Shaping a minibinder against a UPF0102 protein

The target is the UPF0102 protein ENR17_00985, from Bacteroidota: MPSNLETGKQGEQIATEFLEAKGWRIAERNWRAGRGEIDLIAWAEERLLVFVEVKTRAGDGFGGPEEAVDARKQDIMARTAGAYMEHIGYDWEIRFDIVAVLLKGDKVLEIRHVEDAFFPM

The starting binder has this sequence: RKISFKTALFRVSLAAQRNKNITPDEIIELLRSAIDLLPDEKKEKFQEIVEEFKEKRGNFKAIIKAFLAAL

Predicted structure:
Amino acid sequence: MPSNLETGKQGEQIATEFLEAKGWRIAERNWRAGRGEIDLIAWAEERLLVFVEVKTRAGDGFGGPEEAVDARKQDIMARTAGAYMEHIGYDWEIRFDIVAVLLKGDKVLEIRHVEDAFFPM
Amino acid sequence: RKISFKTALFRVSLAAQRNKNITPDEIIELLRSAIDLLPDEKKEKFQEIVEEFKEKRGNFKAIIKAFLAAL
């Protein structure tokens, strides 16, 4: 059911479908722990758990800044990812990715997937 | 059943953040375990960085940055 409430979630849903088309399995959406939230948590393969930041833009292109995650947000994501790993008892390979979605109205103009986008300290 | 060097460093960082009572020796043990994941020809470089950490009482973020820079 399309609605105005779904407009804000459009980029995340597009990112979900994009990753699933790659054969990834989405484990969590908007997973929260403490003060942190991770947009998507997904299995890229059996032993690779990926924490994904989704960035959605309306307009005519991407720039460098919209693909970045600043140091404070990286720190929060690291703690939140660690909490998830403990929650499911997982201590194998991880990665932090960005999926940037460029929209014009309902139309997807571009999806950019930056694998291994950052290493949070 | 091995993880990557970078993932191992991430886990060391988490351990240090979560355990405020973690000792330098415990951190060193974790770092040495991470070094074992590297090819043999790279291990000596990182073992030297660990020895510098022990001698200089460097902070944890500095040694992690040194490790990442040495890759």

All structures and binding outcomes here are computational predictions, and none has been measured.

We begin with I3H and F10Q in the binder, which together score below the starting design, our baseline. Loop residue I3 originally rests on the target's W92, while F10, on helix 1, sits among the target's A78, I94, F96, F119 and P120. The variant has no reliable pose. A polar amide probably suits that greasy pocket poorly, but we cannot separate the two mutations.

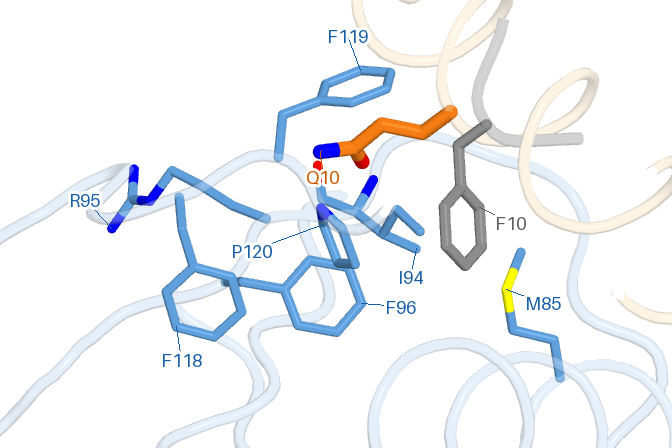
F10Q near target I94, F96, F119 and P120, with the old side chain gray, the new one orange and target residues blue. In every panel, a dashed line is a polar contact in that particular model; the description keeps to bonds found in a majority of the models.

Next comes L9F, and it scores level with the baseline. Both side chains lie against the target's F119, and the binder's L68 picks up a contact with target M121. There seems to be room for a ring here, but no reward, so we keep leucine.

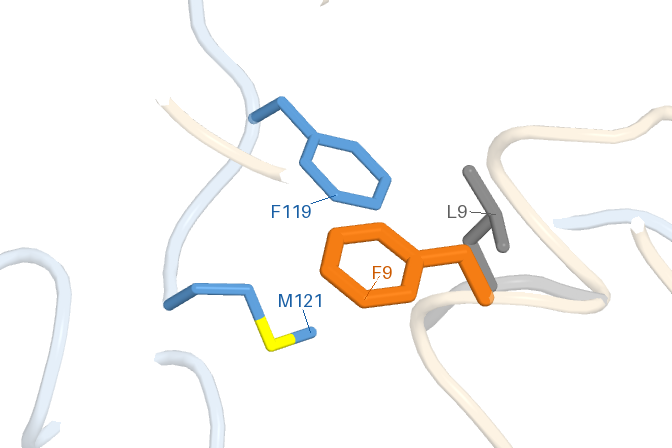
L9F beside target F119 and M121.

T7K, Q17E and R18K together fall far below the baseline. Originally, T7 hydrogen-bonds to the target's E93 and I94 backbone, Q17 to its M121 backbone, and R18 to its G82 backbone, with a salt bridge to its E86. Three polar attachments along helix 1 change at once, and without a dependable pose we cannot say which matters most.

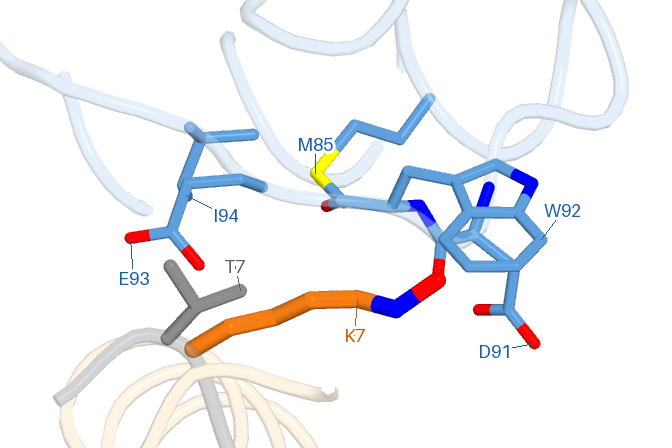
T7K among target M85, D91, W92, E93 and I94.

With K6M, R11P and L14F, the design scores far below the baseline. K6 and R11 had formed salt bridges with the target's D116 and D91, and L14 lay over its G82. The new complex cannot be modelled with confidence. Both charges are gone, and proline, lacking a backbone NH, may also disrupt the binding helix.

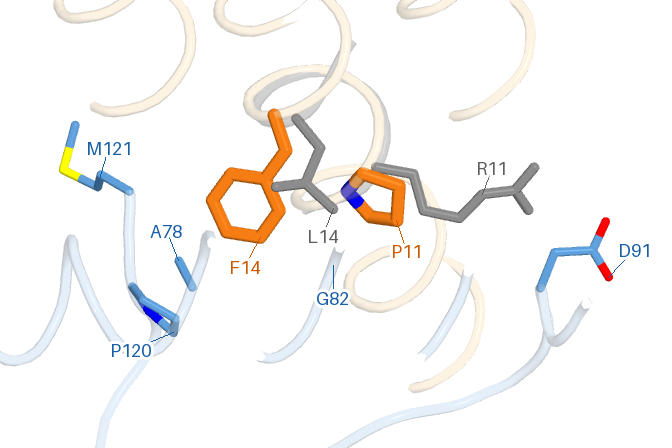
L14F and R11P laid onto the earlier pose, near target A78, G82, D91, P120 and M121.

The next step combines R1N, F10Y and L14K, and lands below the baseline. N1 finds the target's W92. Y10 keeps most of the pocket contacts and hydrogen-bonds to the target's A78 backbone, but K14 gives up leucine's contact with target G82, and the binder's K6 slips off target F119. The lost packing may outweigh the new bond, or the pocket may dislike a hydroxyl.

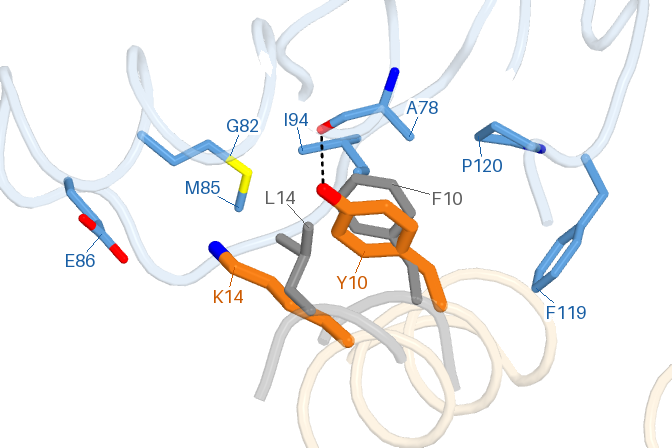
F10Y and L14K with target A78, G82, I94, F119 and P120.

L9K, on its own, scores below the baseline. Lysine leaves the target's F119 and only grazes its M121. Neighbours suffer too: the binder's F10 loses target P120, and its L68 loses target F119. Position 9 appears to support a nonpolar cluster, a job that leucine and phenylalanine can both do.

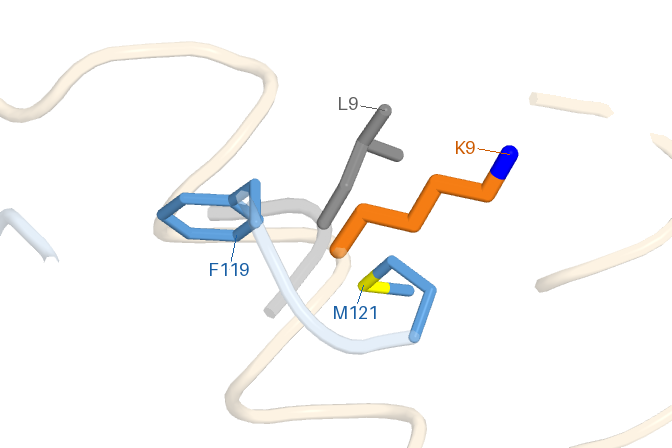
L9K beside target F119 and M121.

Now take S4H, K6N and R11E, which score far below the baseline. S4 had held the target's E93 through both side chain and backbone, while K6 and R11 paired with its D116 and D91. No trustworthy pose emerges. Removing two positive charges and placing glutamate near an aspartate plausibly works against this acidic edge of the target.

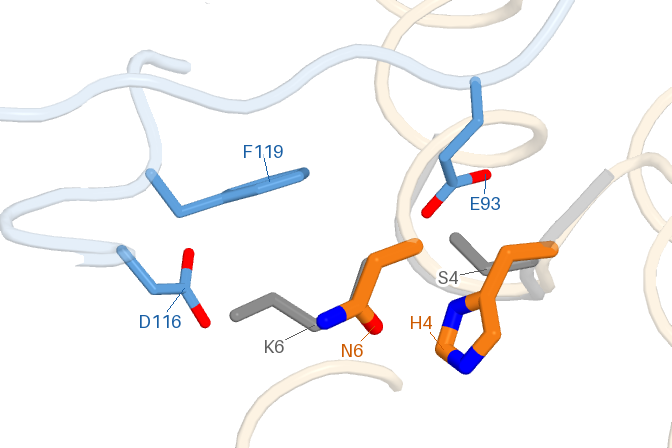
S4H and K6N laid onto the earlier pose, near target E93, D116 and F119.

R1F with R18A scores about even with the baseline. Position 1 has no lasting contact either way. A18 abandons arginine's hydrogen bond and packing at target G82, along with the salt bridge to target E86. Those contacts look dispensable, perhaps because water competes well for them. The baseline stands.

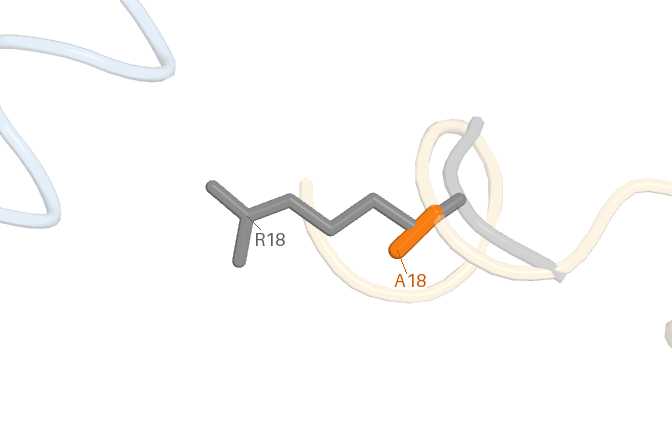
R18A, with the old binder laid onto the new pose and no target residue close enough to draw.

K6N and Q17H also score on a par with the baseline. N6 only brushes the target's D116 and F119, losing the salt bridge. H17 trades a hydrogen bond to the target's M121 backbone for one to its D75, and leans on its R79. A gain may offset a loss, or both may be minor. We keep neither mutation.

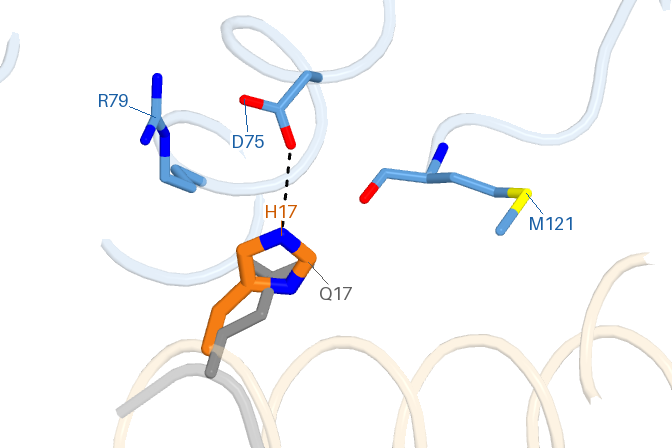
Q17H with target D75, R79 and M121.

Q17K, K45R and K61P together score above the baseline. K17 keeps the hydrogen bond to the target's M121 backbone, adds a salt bridge to its D75, and lays its long chain against its R79 and M121, despite R79's like charge. Position 45, on helix 3, stays clear of the target, and P61, on helix 4, touches target M121 more lightly than lysine did. K17 offers the most visible explanation, though it is not isolated here. All three enter the new baseline.

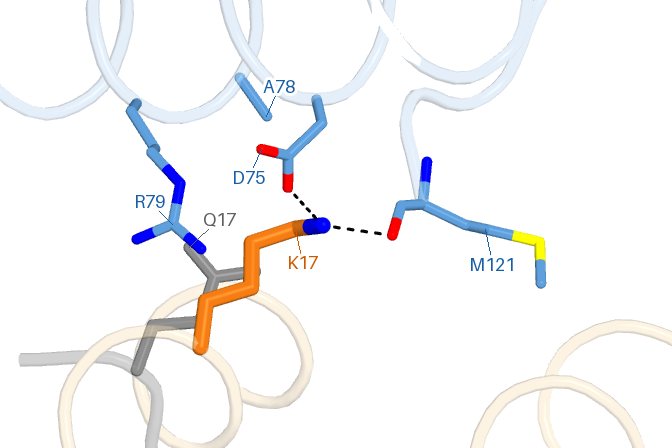
Q17K with target D75, A78, R79 and M121.

From there, R1V and L9Y score far below the baseline. V1 settles on the target's W92, while Y9 shifts from its F119 to its M121. The binder's T7 loses its bond to the target's I94 backbone, F10 loses target P120, and K17 stops packing on target M121. Since phenylalanine was tolerated at position 9, the extra hydroxyl may be unsettling the helix, although R1V could contribute.

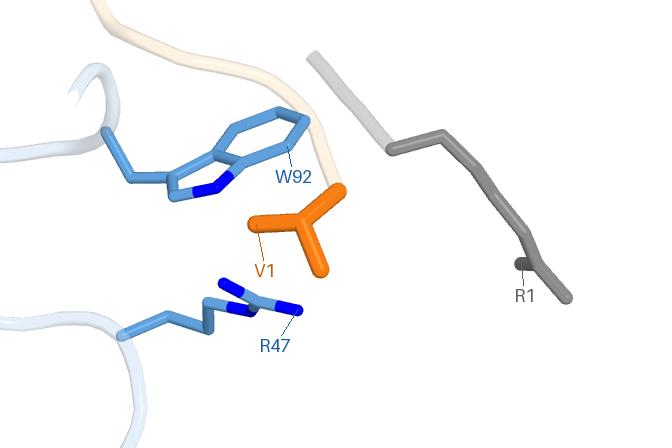
R1V near target R47 and W92.

S4R plus T7Y puts the design far below the baseline. Both original side chains are small and hydrogen-bond to the target's E93, with T7 also reaching its I94 backbone. The pose becomes uncertain, so we can only infer that these much larger replacements prevent that close approach.

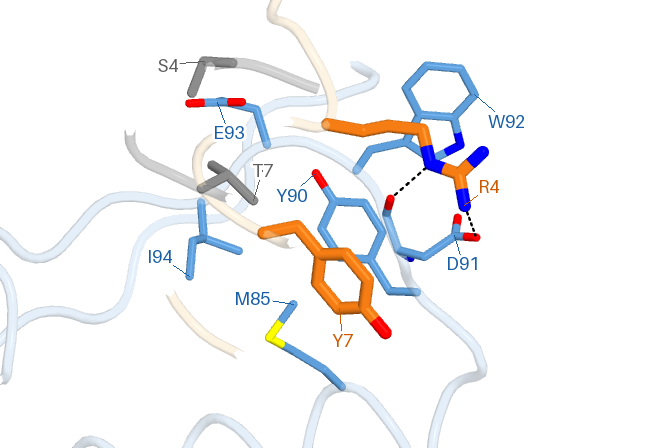
T7Y and S4R near target D91, W92, E93 and I94.

For R1F, K6R and F10L, the result is far below the baseline. F1 makes no lasting contact, and R6 pairs with the target's E93 as well as its D116. L10 still reaches the target's A78 and I94, but no longer its F96, F119 or P120. Nearby, the binder's I3 leaves target W92, and S4 and T7 each lose a hydrogen bond to target E93. An underfilled pocket is a likely cause, and the extra salt bridge does not compensate.

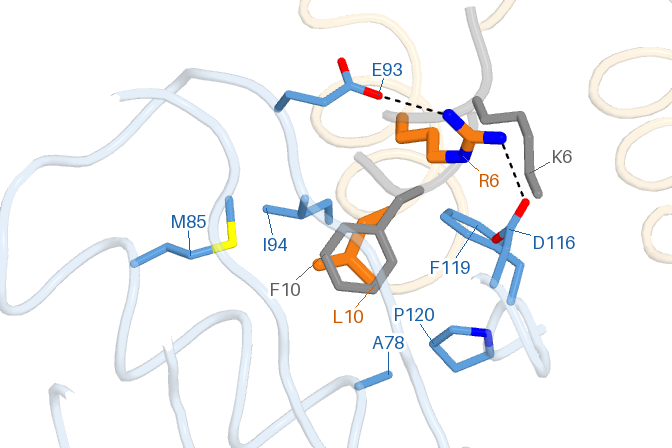
F10L and K6R with target A78, E93, I94, D116, F119 and P120.

K6G paired with L9Y scores far below the baseline. Glycine removes the side chain that paired with target D116 and tends to loosen a helix, while tyrosine replaces the leucine on target F119. There is no credible pose to inspect. L9Y has now featured in two large drops, though never alone.

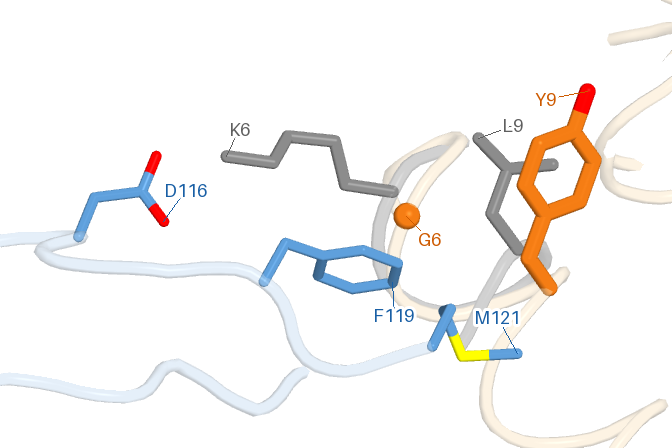
K6G and L9Y near target D116, F119 and M121.

K6R by itself scores much the same as the baseline. Arginine keeps the salt bridge to the target's D116 and adds packing on its F119, while the binder's K17 gains a backbone hydrogen bond to target R79. Either long positive side chain seems to serve, which points away from K6R as the main problem when it accompanied F10L. Lysine stays.

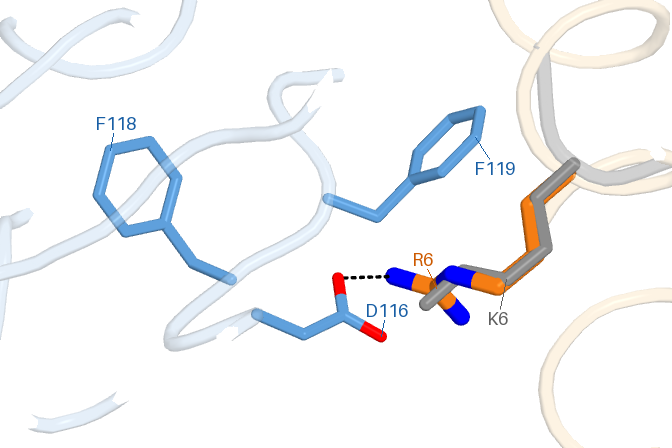
K6R beside target D116, F118 and F119.

The single mutation T7K scores far below the baseline. Threonine's hydrogen bonds to the target's E93 and I94 backbone disappear, and lysine turns toward the target's D91 and W92, forming a salt bridge with D91. The binder's I3 also loses target W92, and new contacts along helix 1 do not make up the difference. A short hydroxyl side chain seems to fit here in a way a long charged one cannot. This mutation could account for the earlier drop with Q17E and R18K.

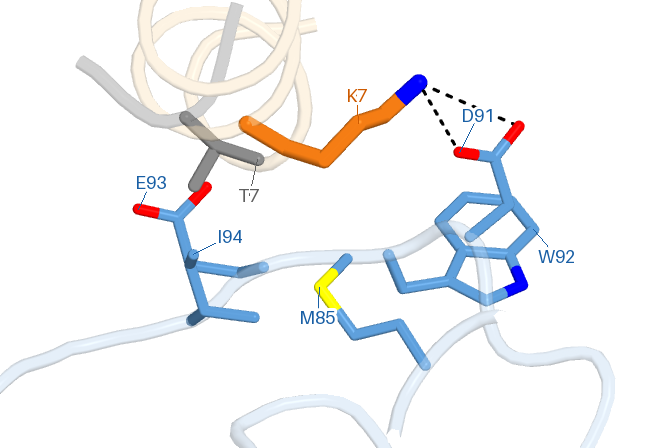
T7K with target M85, D91, W92, E93 and I94.

N21G and I64V lift the design above the baseline. Position 21 lies in a loop, with no lasting target contact before or after. On helix 4, I64 touched target M121, whereas the smaller valine touches both M121 and F119, and the binder's T7 gains packing on target I94. Valine may let the helices seat more snugly, or glycine may ease the loop's turn. We carry both forward.

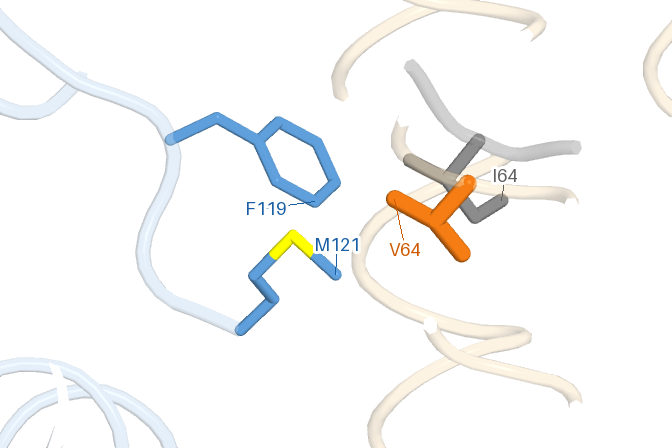
I64V beside target F119 and M121.

K17Y scores below this baseline. Tyrosine lies against the target's R79 and hydrogen-bonds to it, but gives up the salt bridge to its D75 and the packing and hydrogen bond at its M121. The binder's K65 loses target M121 too. Linking D75 and M121 appears to be worth more than escaping R79's like charge.

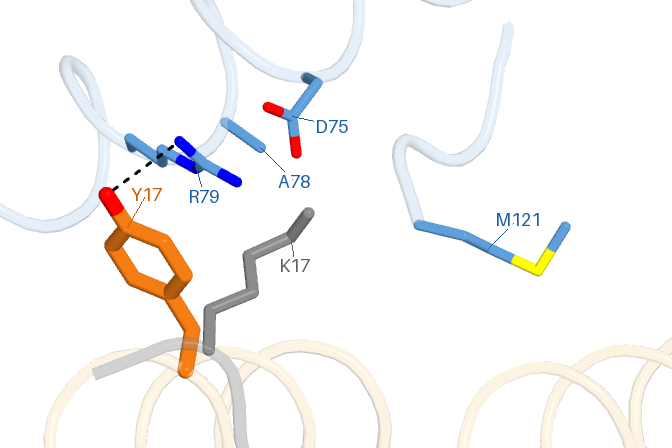
K17Y with target D75, A78, R79 and M121.

With R11F, the design scores above the baseline. By now R11 only packs against the target's D91, without its original salt bridge. Phenylalanine keeps that packing and reaches the target's M85. The binder's F10 also gains target M85 while losing P120, and K6 regains target F119. A ring beside methionine probably buries more nonpolar surface, at little cost in polar contacts. We keep the mutation.

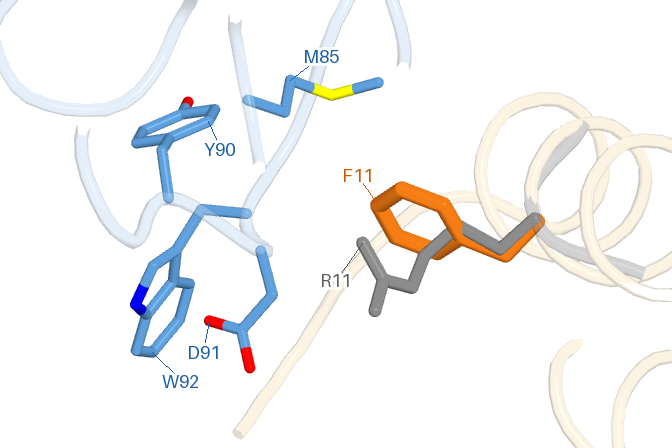
R11F with target M85, Y90, D91 and W92.

This is the best design overall. It carries R11F, Q17K, N21G, K45R, K61P and I64V, has a confidently predicted interface, and scores far above the start.

Its sequence is: RKISFKTALFFVSLAAKRNKGITPDEIIELLRSAIDLLPDEKKERFQEIVEEFKEKRGNFPAIVKAFLAAL

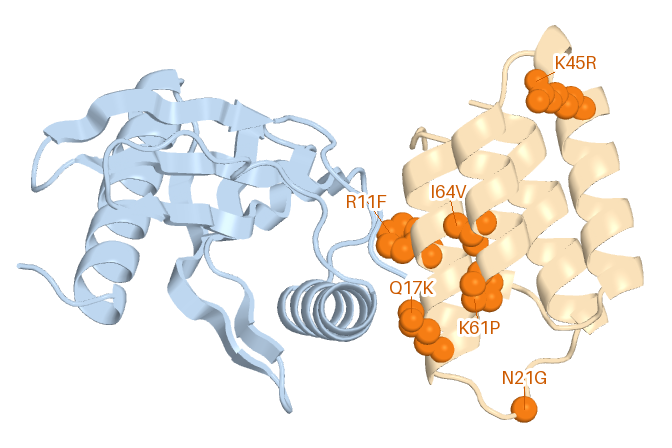
The final complex, with the target pale blue, the binder pale orange and side chains that differ from the start as orange spheres.

So what does this target want? The predictions favor a binder whose first helix sets F10 among the target's A78, M85, I94, F96 and F119, with a second phenylalanine at position 11 against the target's M85 and D91. Around the target's F119, they favor leucine or phenylalanine at binder position 9, backed by V64 and L68 from helix 4. The binder's I3 and L14 add nonpolar contacts with target W92 and G82.

The favored polar contacts are specific. The binder's small S4 and T7 hold the target's E93, with T7 also bonding to the target's I94 backbone, and K17 links the target's D75 and M121. Lysine or arginine at binder position 6 suits target D116, although that salt bridge, like the one from R18 to target E86, can be lost without an evident penalty.

The predictions argue most directly against lysine at binder positions 7 and 9 and tyrosine at 17. With less certainty, since these mutations came in combinations, they discourage bulk at 4 and 7, tyrosine at 9, smaller or more polar side chains at 10, and proline or glutamate at 11.